Target, a GCN5-like N-acetyltransferase from Alphaproteobacteria: MTGSAFECETRTGLRLSVRPAGPGDISILDELFHHVSQEDLRFRFLSGINEVKPEQLRAMTAIDHGNPESFIAFDAANGKAVATAMLALDAEGKRGEVAISVDADYKRRGIGWTLLSFVAEHARQRGVQVIESLESRANHEAIEVERDVGFTVEECPGDPTLVIVRRTLEIPASGG

Starting minibinder, 74 residues: MEMTKEERKKEAIKLLKKVLEKYKDDPNVRQLIEYLEQGLFPIYFVKAAFYEAIGKEKDPKVQKKALEALKELI

Structure prediction before any mutation:
């Protein structure tokens, strides 16, 4: 477990403490995913799963040169893990895929918007140029949050039930 | 004879690698091929990248089979 944490506040006034996840956090993430709705699990993994498998949890928490990066958000008032975010980078570190899951009892409190904004800024500071997510077209709530953070919706090649949402990140050092 | 789930996943990996090999000049496609060789771990995290890479395929029958193979692995 790292000691580094970032404090943030949702637009609804919910205070969060956000920190990186590591291999010591597998049980925390496992418990969190048991409180993510079945619908949201299906959206996150684009499959009919109803629980997150051990190999997925290990992959989310594996430390390998900072890719992937996983974060846990805690309710600052009671220390409960209420959401997780992940950023997975391409070979050159220029594009990243983001995914967020929120505890069902904590939805509609601005956590998704806040965590997505946090990951976008974190990725920008790492030199990532584009962040993206693959979404079911039916996941209207997630797509609305992504649009509000500045993502644009694009067609997914070969699958009309999916969209790719993307946001270009401004990188001040690239002149050429 | 009915294939097991593990046998279907192995065949799906083989088919996806064959399709993606055509585009391996792109270092991001090479990364996806490496992920397929490692098994399930990276696939869950880079789904958009897989869909985009498969989208390079112009033959709709080949593209459809590659997408079906990807869905078997997810």

The site centred on target strands bearing hydrophobic residues (Met86, Leu134, Leu162, Ile164) and charged ones (Arg95, Glu97, Glu132, Arg166). Binder helix 3 and the loop before it lay against these strands, while helix 2 met the target loop around Asp90 and helix 4 the target loop around Gly158.

All structures and binding changes were computational predictions, not measurements. Each mutant was compared with its parent, the best design at that point. Below, residues belong to the binder unless assigned to the target.

## Mutant 1: Ala49→Arg

For the Ala49→Arg mutant, predicted binding strength was about unchanged. Ala49, in helix 3, had only grazed target Glu97 and Glu132. Arginine reached target Asp90 and hydrogen-bonded to the backbone of target Leu89, while binder Phe45 lost contact with target Pro68. The new contacts brought no net benefit, and the parent was kept.

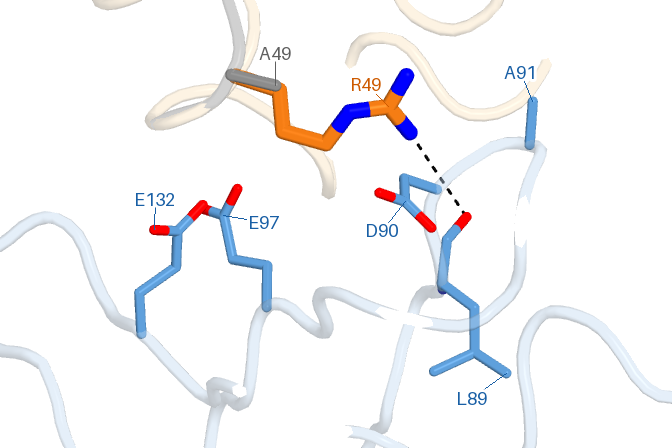
Ala49→Arg near target Leu89, Asp90 and Glu97, with the old side chain gray, the new one orange and target residues blue. Here and below, any dashes link polar atoms that lie close in one sampled model; the description keeps to bonds found in a majority of the models.

## Mutant 2: Ala48→Pro, Glu52→Gln, Lys71→Ala

Together, Ala48→Pro, Glu52→Gln and Lys71→Ala appeared to impair modelled binding severely and were dropped. No reliable binding pose emerged. Proline lacks the amide hydrogen that Ala48 probably donated to target Glu97, and the other swaps removed the charges pairing Glu52 with target Arg95 and Arg166, and Lys71 with target Asp159. Any of these losses could have contributed.

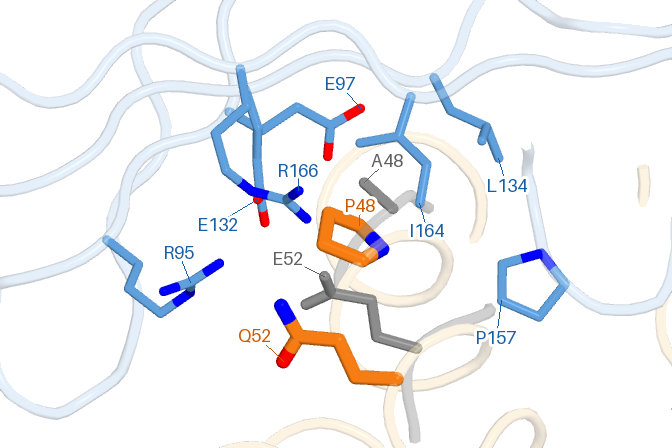
Glu52→Gln and Ala48→Pro with target Arg95, Glu97 and Arg166.

## Mutant 3: Ala48→Gln

When Ala48→Gln alone was introduced, binding was predicted to weaken greatly, and the parent stood. Ala48 had packed against target Glu132 while its backbone bonded to target Glu97. The mutant could not be placed with confidence, suggesting that a long polar side chain fitted poorly where helix 3 approached the strands.

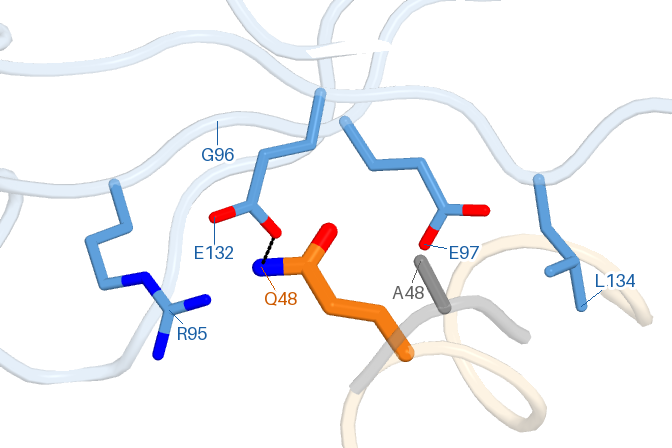
Ala48→Gln beside target Glu97, Glu132 and Leu134.

## Mutant 4: Glu52→Tyr

The computed effect of Glu52→Tyr was a large reduction in binding, so it was set aside. Its pose was also uncertain. Bulky, neutral tyrosine cannot replace the salt bridges to target Arg95 and Arg166, a loss that probably outweighed any relief of repulsion from target Glu132.

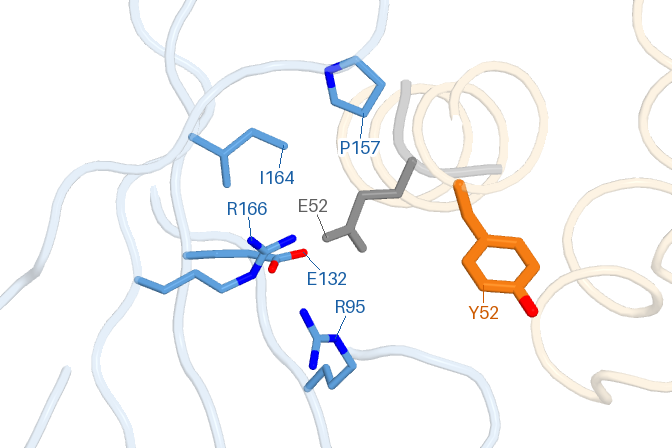
Glu52→Tyr, laid onto the parent's pose, with target Arg95, Glu132 and Arg166.

## Mutant 5: Leu67→Tyr

The Leu67→Tyr mutant was a stronger predicted binder and became the parent. Leucine, in helix 4, had touched target Gly158, whereas tyrosine also covered target Pro157. Aromatic rings stack well on proline, which may explain the gain. Elsewhere, Asn28 acquired hydrogen bonds to target Glu92, and Gln31 lost one to target Ala91.

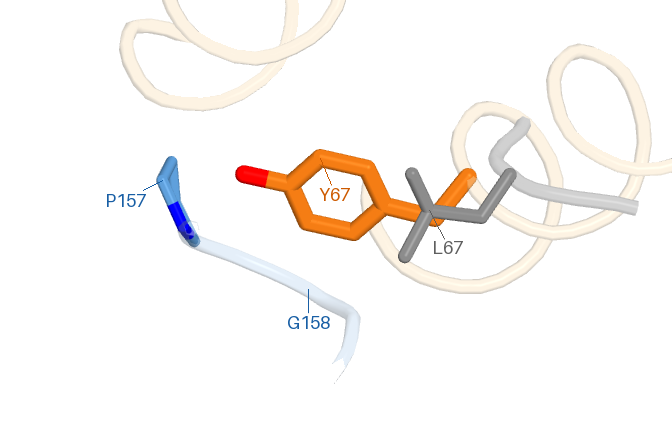
Leu67→Tyr with target Pro157 and Gly158.

## Mutant 6: Tyr35→Met, Val46→Ser, Ala48→Leu

With Tyr35→Met, Val46→Ser and Ala48→Leu in place, predicted binding fell, and none was kept. Tyr35 and Val46 had made only marginal contact. Leu48 preserved the backbone bond to target Glu97 and added packing against target Leu134 and Ile164, but Asn28 lost its bonds to target Glu92. Extra bulk may have shifted the binder, although no swap was isolated.

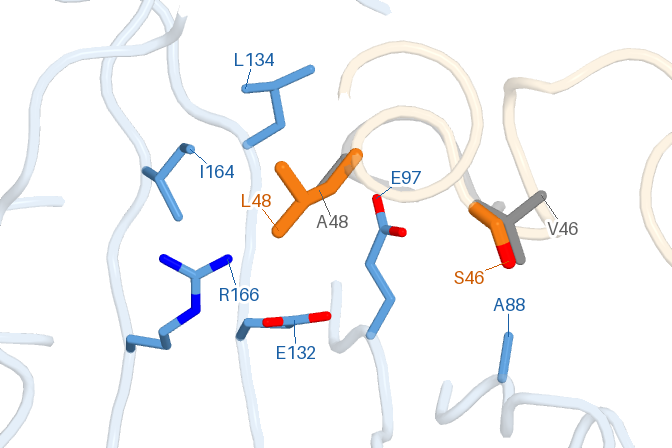
Ala48→Leu and Val46→Ser with target Ala88, Glu97, Leu134 and Ile164.

## Mutant 7: Lys47→Gly, Ala49→Arg, Ile74→Arg

For the mutant combining Lys47→Gly, Ala49→Arg and Ile74→Arg, modelled binding strength grew, and all three were carried forward. The terminal Ile74 had merely brushed the surface; arginine lay against target Leu46 and Leu162 and formed a salt bridge with target Asp159. Gly47 gave up lysine's contacts with target Arg44, Leu46 and Leu134 but kept its backbone bond to target Glu97. Arg49 rested on target Asp90. Since Ala49→Arg alone had been neutral, the gain probably arose from the other swaps or the combination.

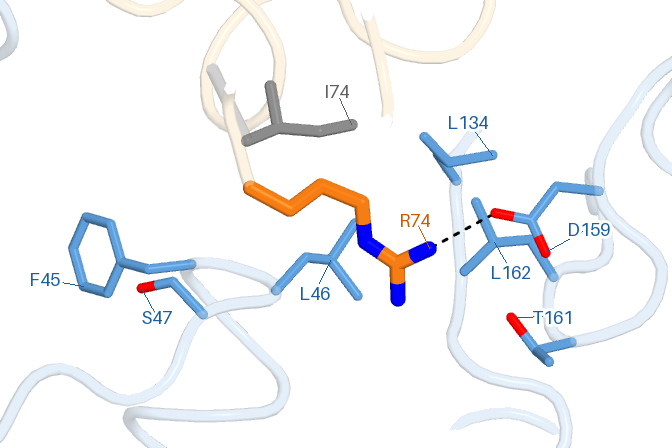
Ile74→Arg with target Leu46, Asp159 and Leu162.

## Mutant 8: Gln31→Lys, Tyr44→Phe, Glu52→Ile

Gln31→Lys, Tyr44→Phe and Glu52→Ile jointly appeared to impair predicted binding and were discarded. Phe44, in the loop, found hydrophobic partners in target Met60 and Met86. However, Lys31 lacked glutamine's bonds to the backbone of target Leu89 and Ala91, and Ile52 still touched target Ile164 but formed no salt bridges. The polar losses plausibly outweighed the added packing.

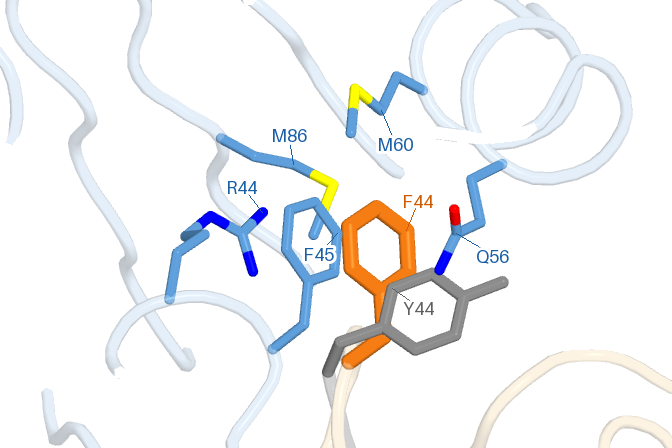
Tyr44→Phe among target Arg44, Phe45, Met60 and Met86.

## Mutant 9: Asn28→Ile

When Asn28→Ile was introduced into helix 2, binding was predicted to weaken, leaving the parent in place. Asparagine had hydrogen-bonded to target Ala91 and Glu92, while isoleucine retained only packing against target Asp90. A new salt bridge from Arg49 to target Glu97 apparently did not compensate.

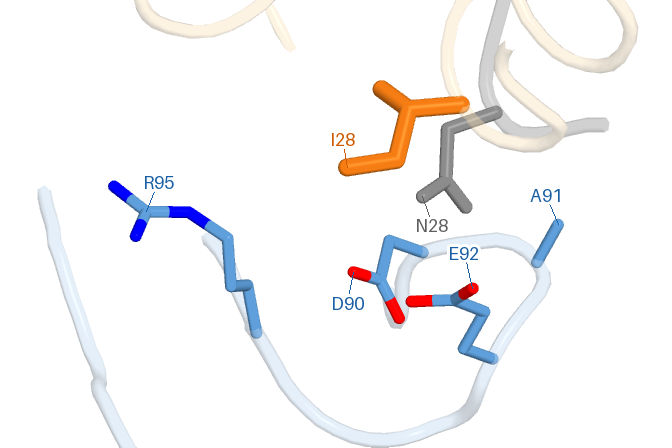
Asn28→Ile beside target Asp90, Ala91 and Glu92.

## Mutant 10: Asn28→Leu, Tyr44→Glu, Lys71→Arg

The computed effect of Asn28→Leu, Tyr44→Glu and Lys71→Arg was a steep reduction in binding, and the set was rejected. Arg71 gained a salt bridge with target Asp159, but Leu28 lost asparagine's hydrogen bonds and Gln31 left target Ala91. Glu44 also placed a charge against the hydrophobic target residues Phe45 and Met86, which may have deepened the loss.

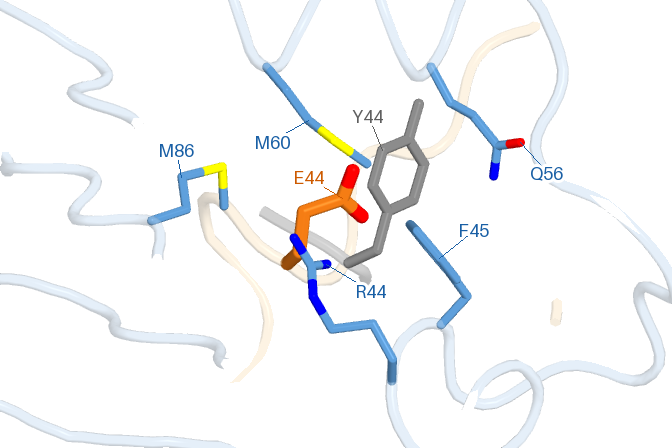
Tyr44→Glu with target Phe45, Gln56 and Met86.

## Mutant 11: Gln31→Leu, Tyr51→Gln, Tyr67→Leu

The mutant carrying Gln31→Leu, Tyr51→Gln and Tyr67→Leu was a much weaker predicted binder than the parent, which was retained. Leu31 could not hydrogen-bond to the target loop, Gln51 lost the ring's contacts with target Pro157, Asp159 and Leu162, and Leu67 reversed an earlier favorable swap. Neither position 51 nor 67 now covered target Pro157, a likely part of the cost.

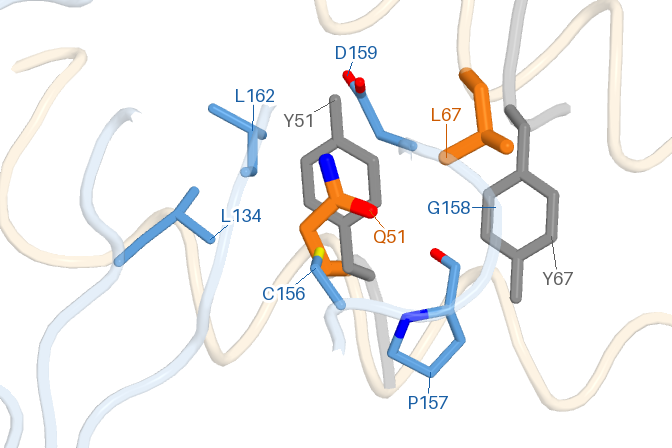
Tyr51→Gln and Tyr67→Leu with target Leu134, Pro157, Gly158 and Leu162.

## Mutant 12: Asn28→Tyr

With Asn28→Tyr in place, modelled binding fell, and the swap was dropped. Tyrosine reached target Arg95 and hydrogen-bonded to target Glu132 but abandoned target Asp90, Ala91 and Glu92. Gln31 also lost its bond to target Leu89. As with isoleucine, the result suggested that a short polar side chain better suited this target loop.

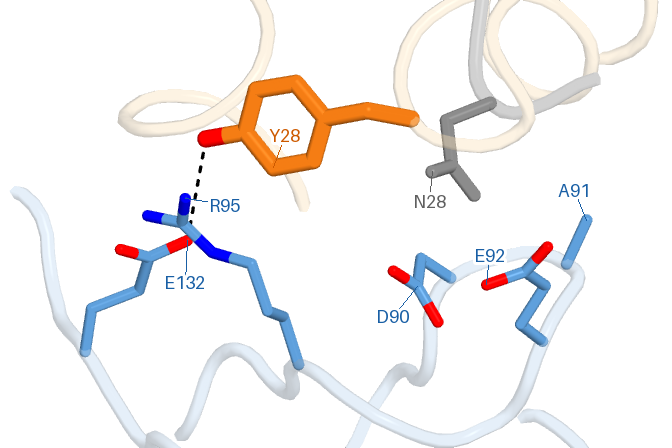
Asn28→Tyr with target Asp90, Glu92, Arg95 and Glu132.

## Mutant 13: Tyr51→Ser

For the Tyr51→Ser mutant, predicted binding strength shrank, so tyrosine stayed. From helix 3, its ring had spanned target Leu134, Cys156, Pro157, Asp159 and Leu162. Serine scarcely reached target Cys156 and Pro157, presumably leaving this largely hydrophobic patch uncovered.

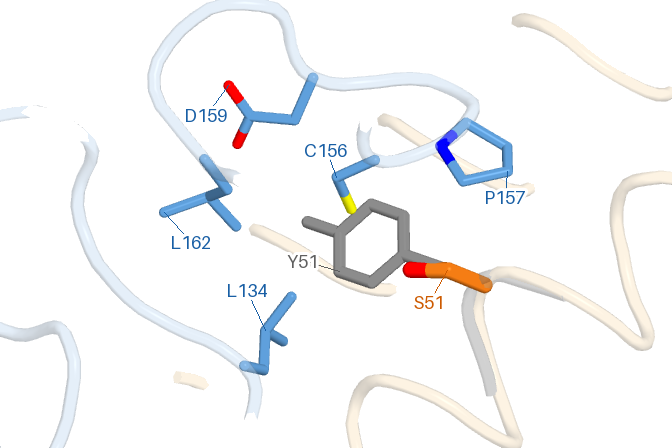
Tyr51→Ser with target Leu134, Cys156, Pro157 and Leu162.

## Mutant 14: Gln31→Asn, Ile43→Met, Phe45→Arg

Gln31→Asn, Ile43→Met and Phe45→Arg together appeared to impair computed binding and were not adopted. The shorter Asn31 lost the bonds to the backbone of target Leu89 and Ala91, and Met43 largely withdrew from target Leu46 and Leu134. Arg45 exchanged target Ala59 for target Pro68 and brought a charge beside target Met86. The individual costs could not be separated.

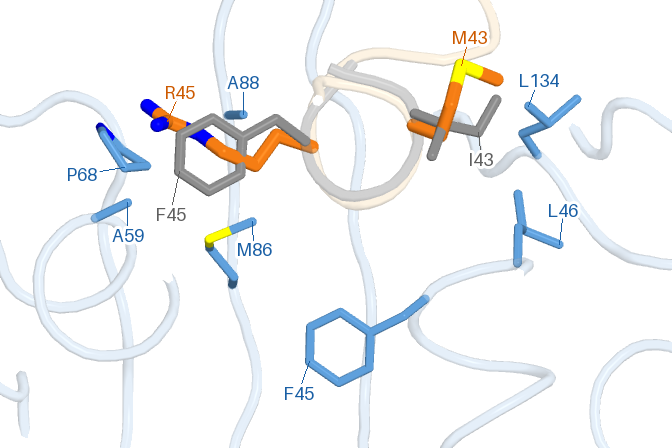
Phe45→Arg and Ile43→Met with target Leu46, Pro68, Met86 and Leu134.

## Mutant 15: Phe45→Pro

When Phe45→Pro was introduced, binding was predicted to improve, and the swap was kept. Phenylalanine had lain against target Ala59 and Met86, whereas proline settled onto the strands at target Met86, Ala88, Glu97 and Ala99. Ile43 took over from Tyr44 in bonding through its backbone to target Arg44, and gained packing on target Phe45 and Gln56. Proline may have both stiffened the loop and seated it more closely.

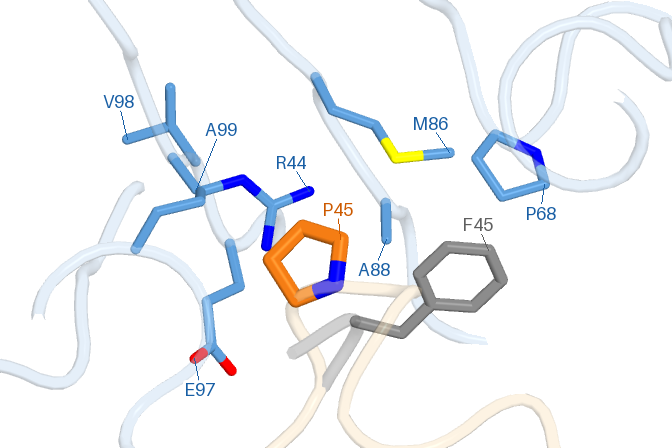
Phe45→Pro with target Met86, Ala88, Glu97 and Ala99.

## Resulting design and target preferences

The best design, predicted to bind far better than the start, carried Phe45→Pro, Lys47→Gly, Ala49→Arg, Leu67→Tyr and Ile74→Arg.

Its sequence: MEMTKEERKKEAIKLLKKVLEKYKDDPNVRQLIEYLEQGLFPIYPVGARFYEAIGKEKDPKVQKKAYEALKELR

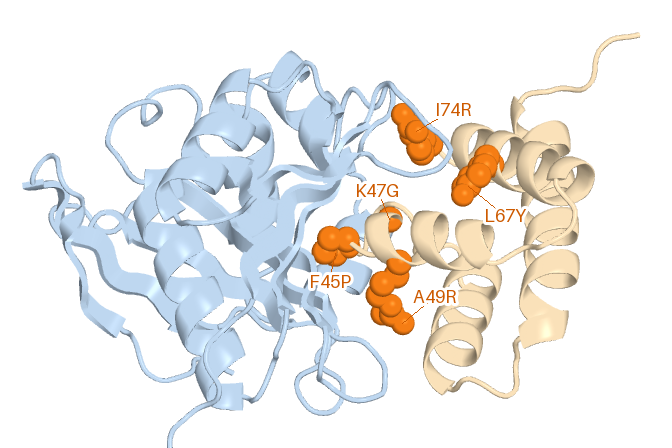
The final complex, with the target pale blue, the binder pale orange and side chains differing from the start as orange spheres.

At the centre of the site, the predictions favored compact residues: proline at 45 and alanine at 48, with the backbones of positions 47 and 48 bonding to target Glu97. Around them, they favored an acidic residue at 52 for target Arg95 and Arg166, aromatic rings at 51 and 67 around target Pro157, and asparagine at 28 for target Ala91 and Glu92. Gln31, Gly47, Arg74 and hydrophobic packing at 43 and 44 were supported only by combined swaps and contacts.

The predictions disfavored larger side chains at 48, loss of the charge at 52, small or polar replacements for the ring at 51, and hydrophobic or aromatic residues at 28. Less certainly, they disfavored charges at 44 or 45 near target Met86. Several weaker predicted binders gained contacts, so new contacts needed weighing against the hydrogen bonds, salt bridges and packing they displaced.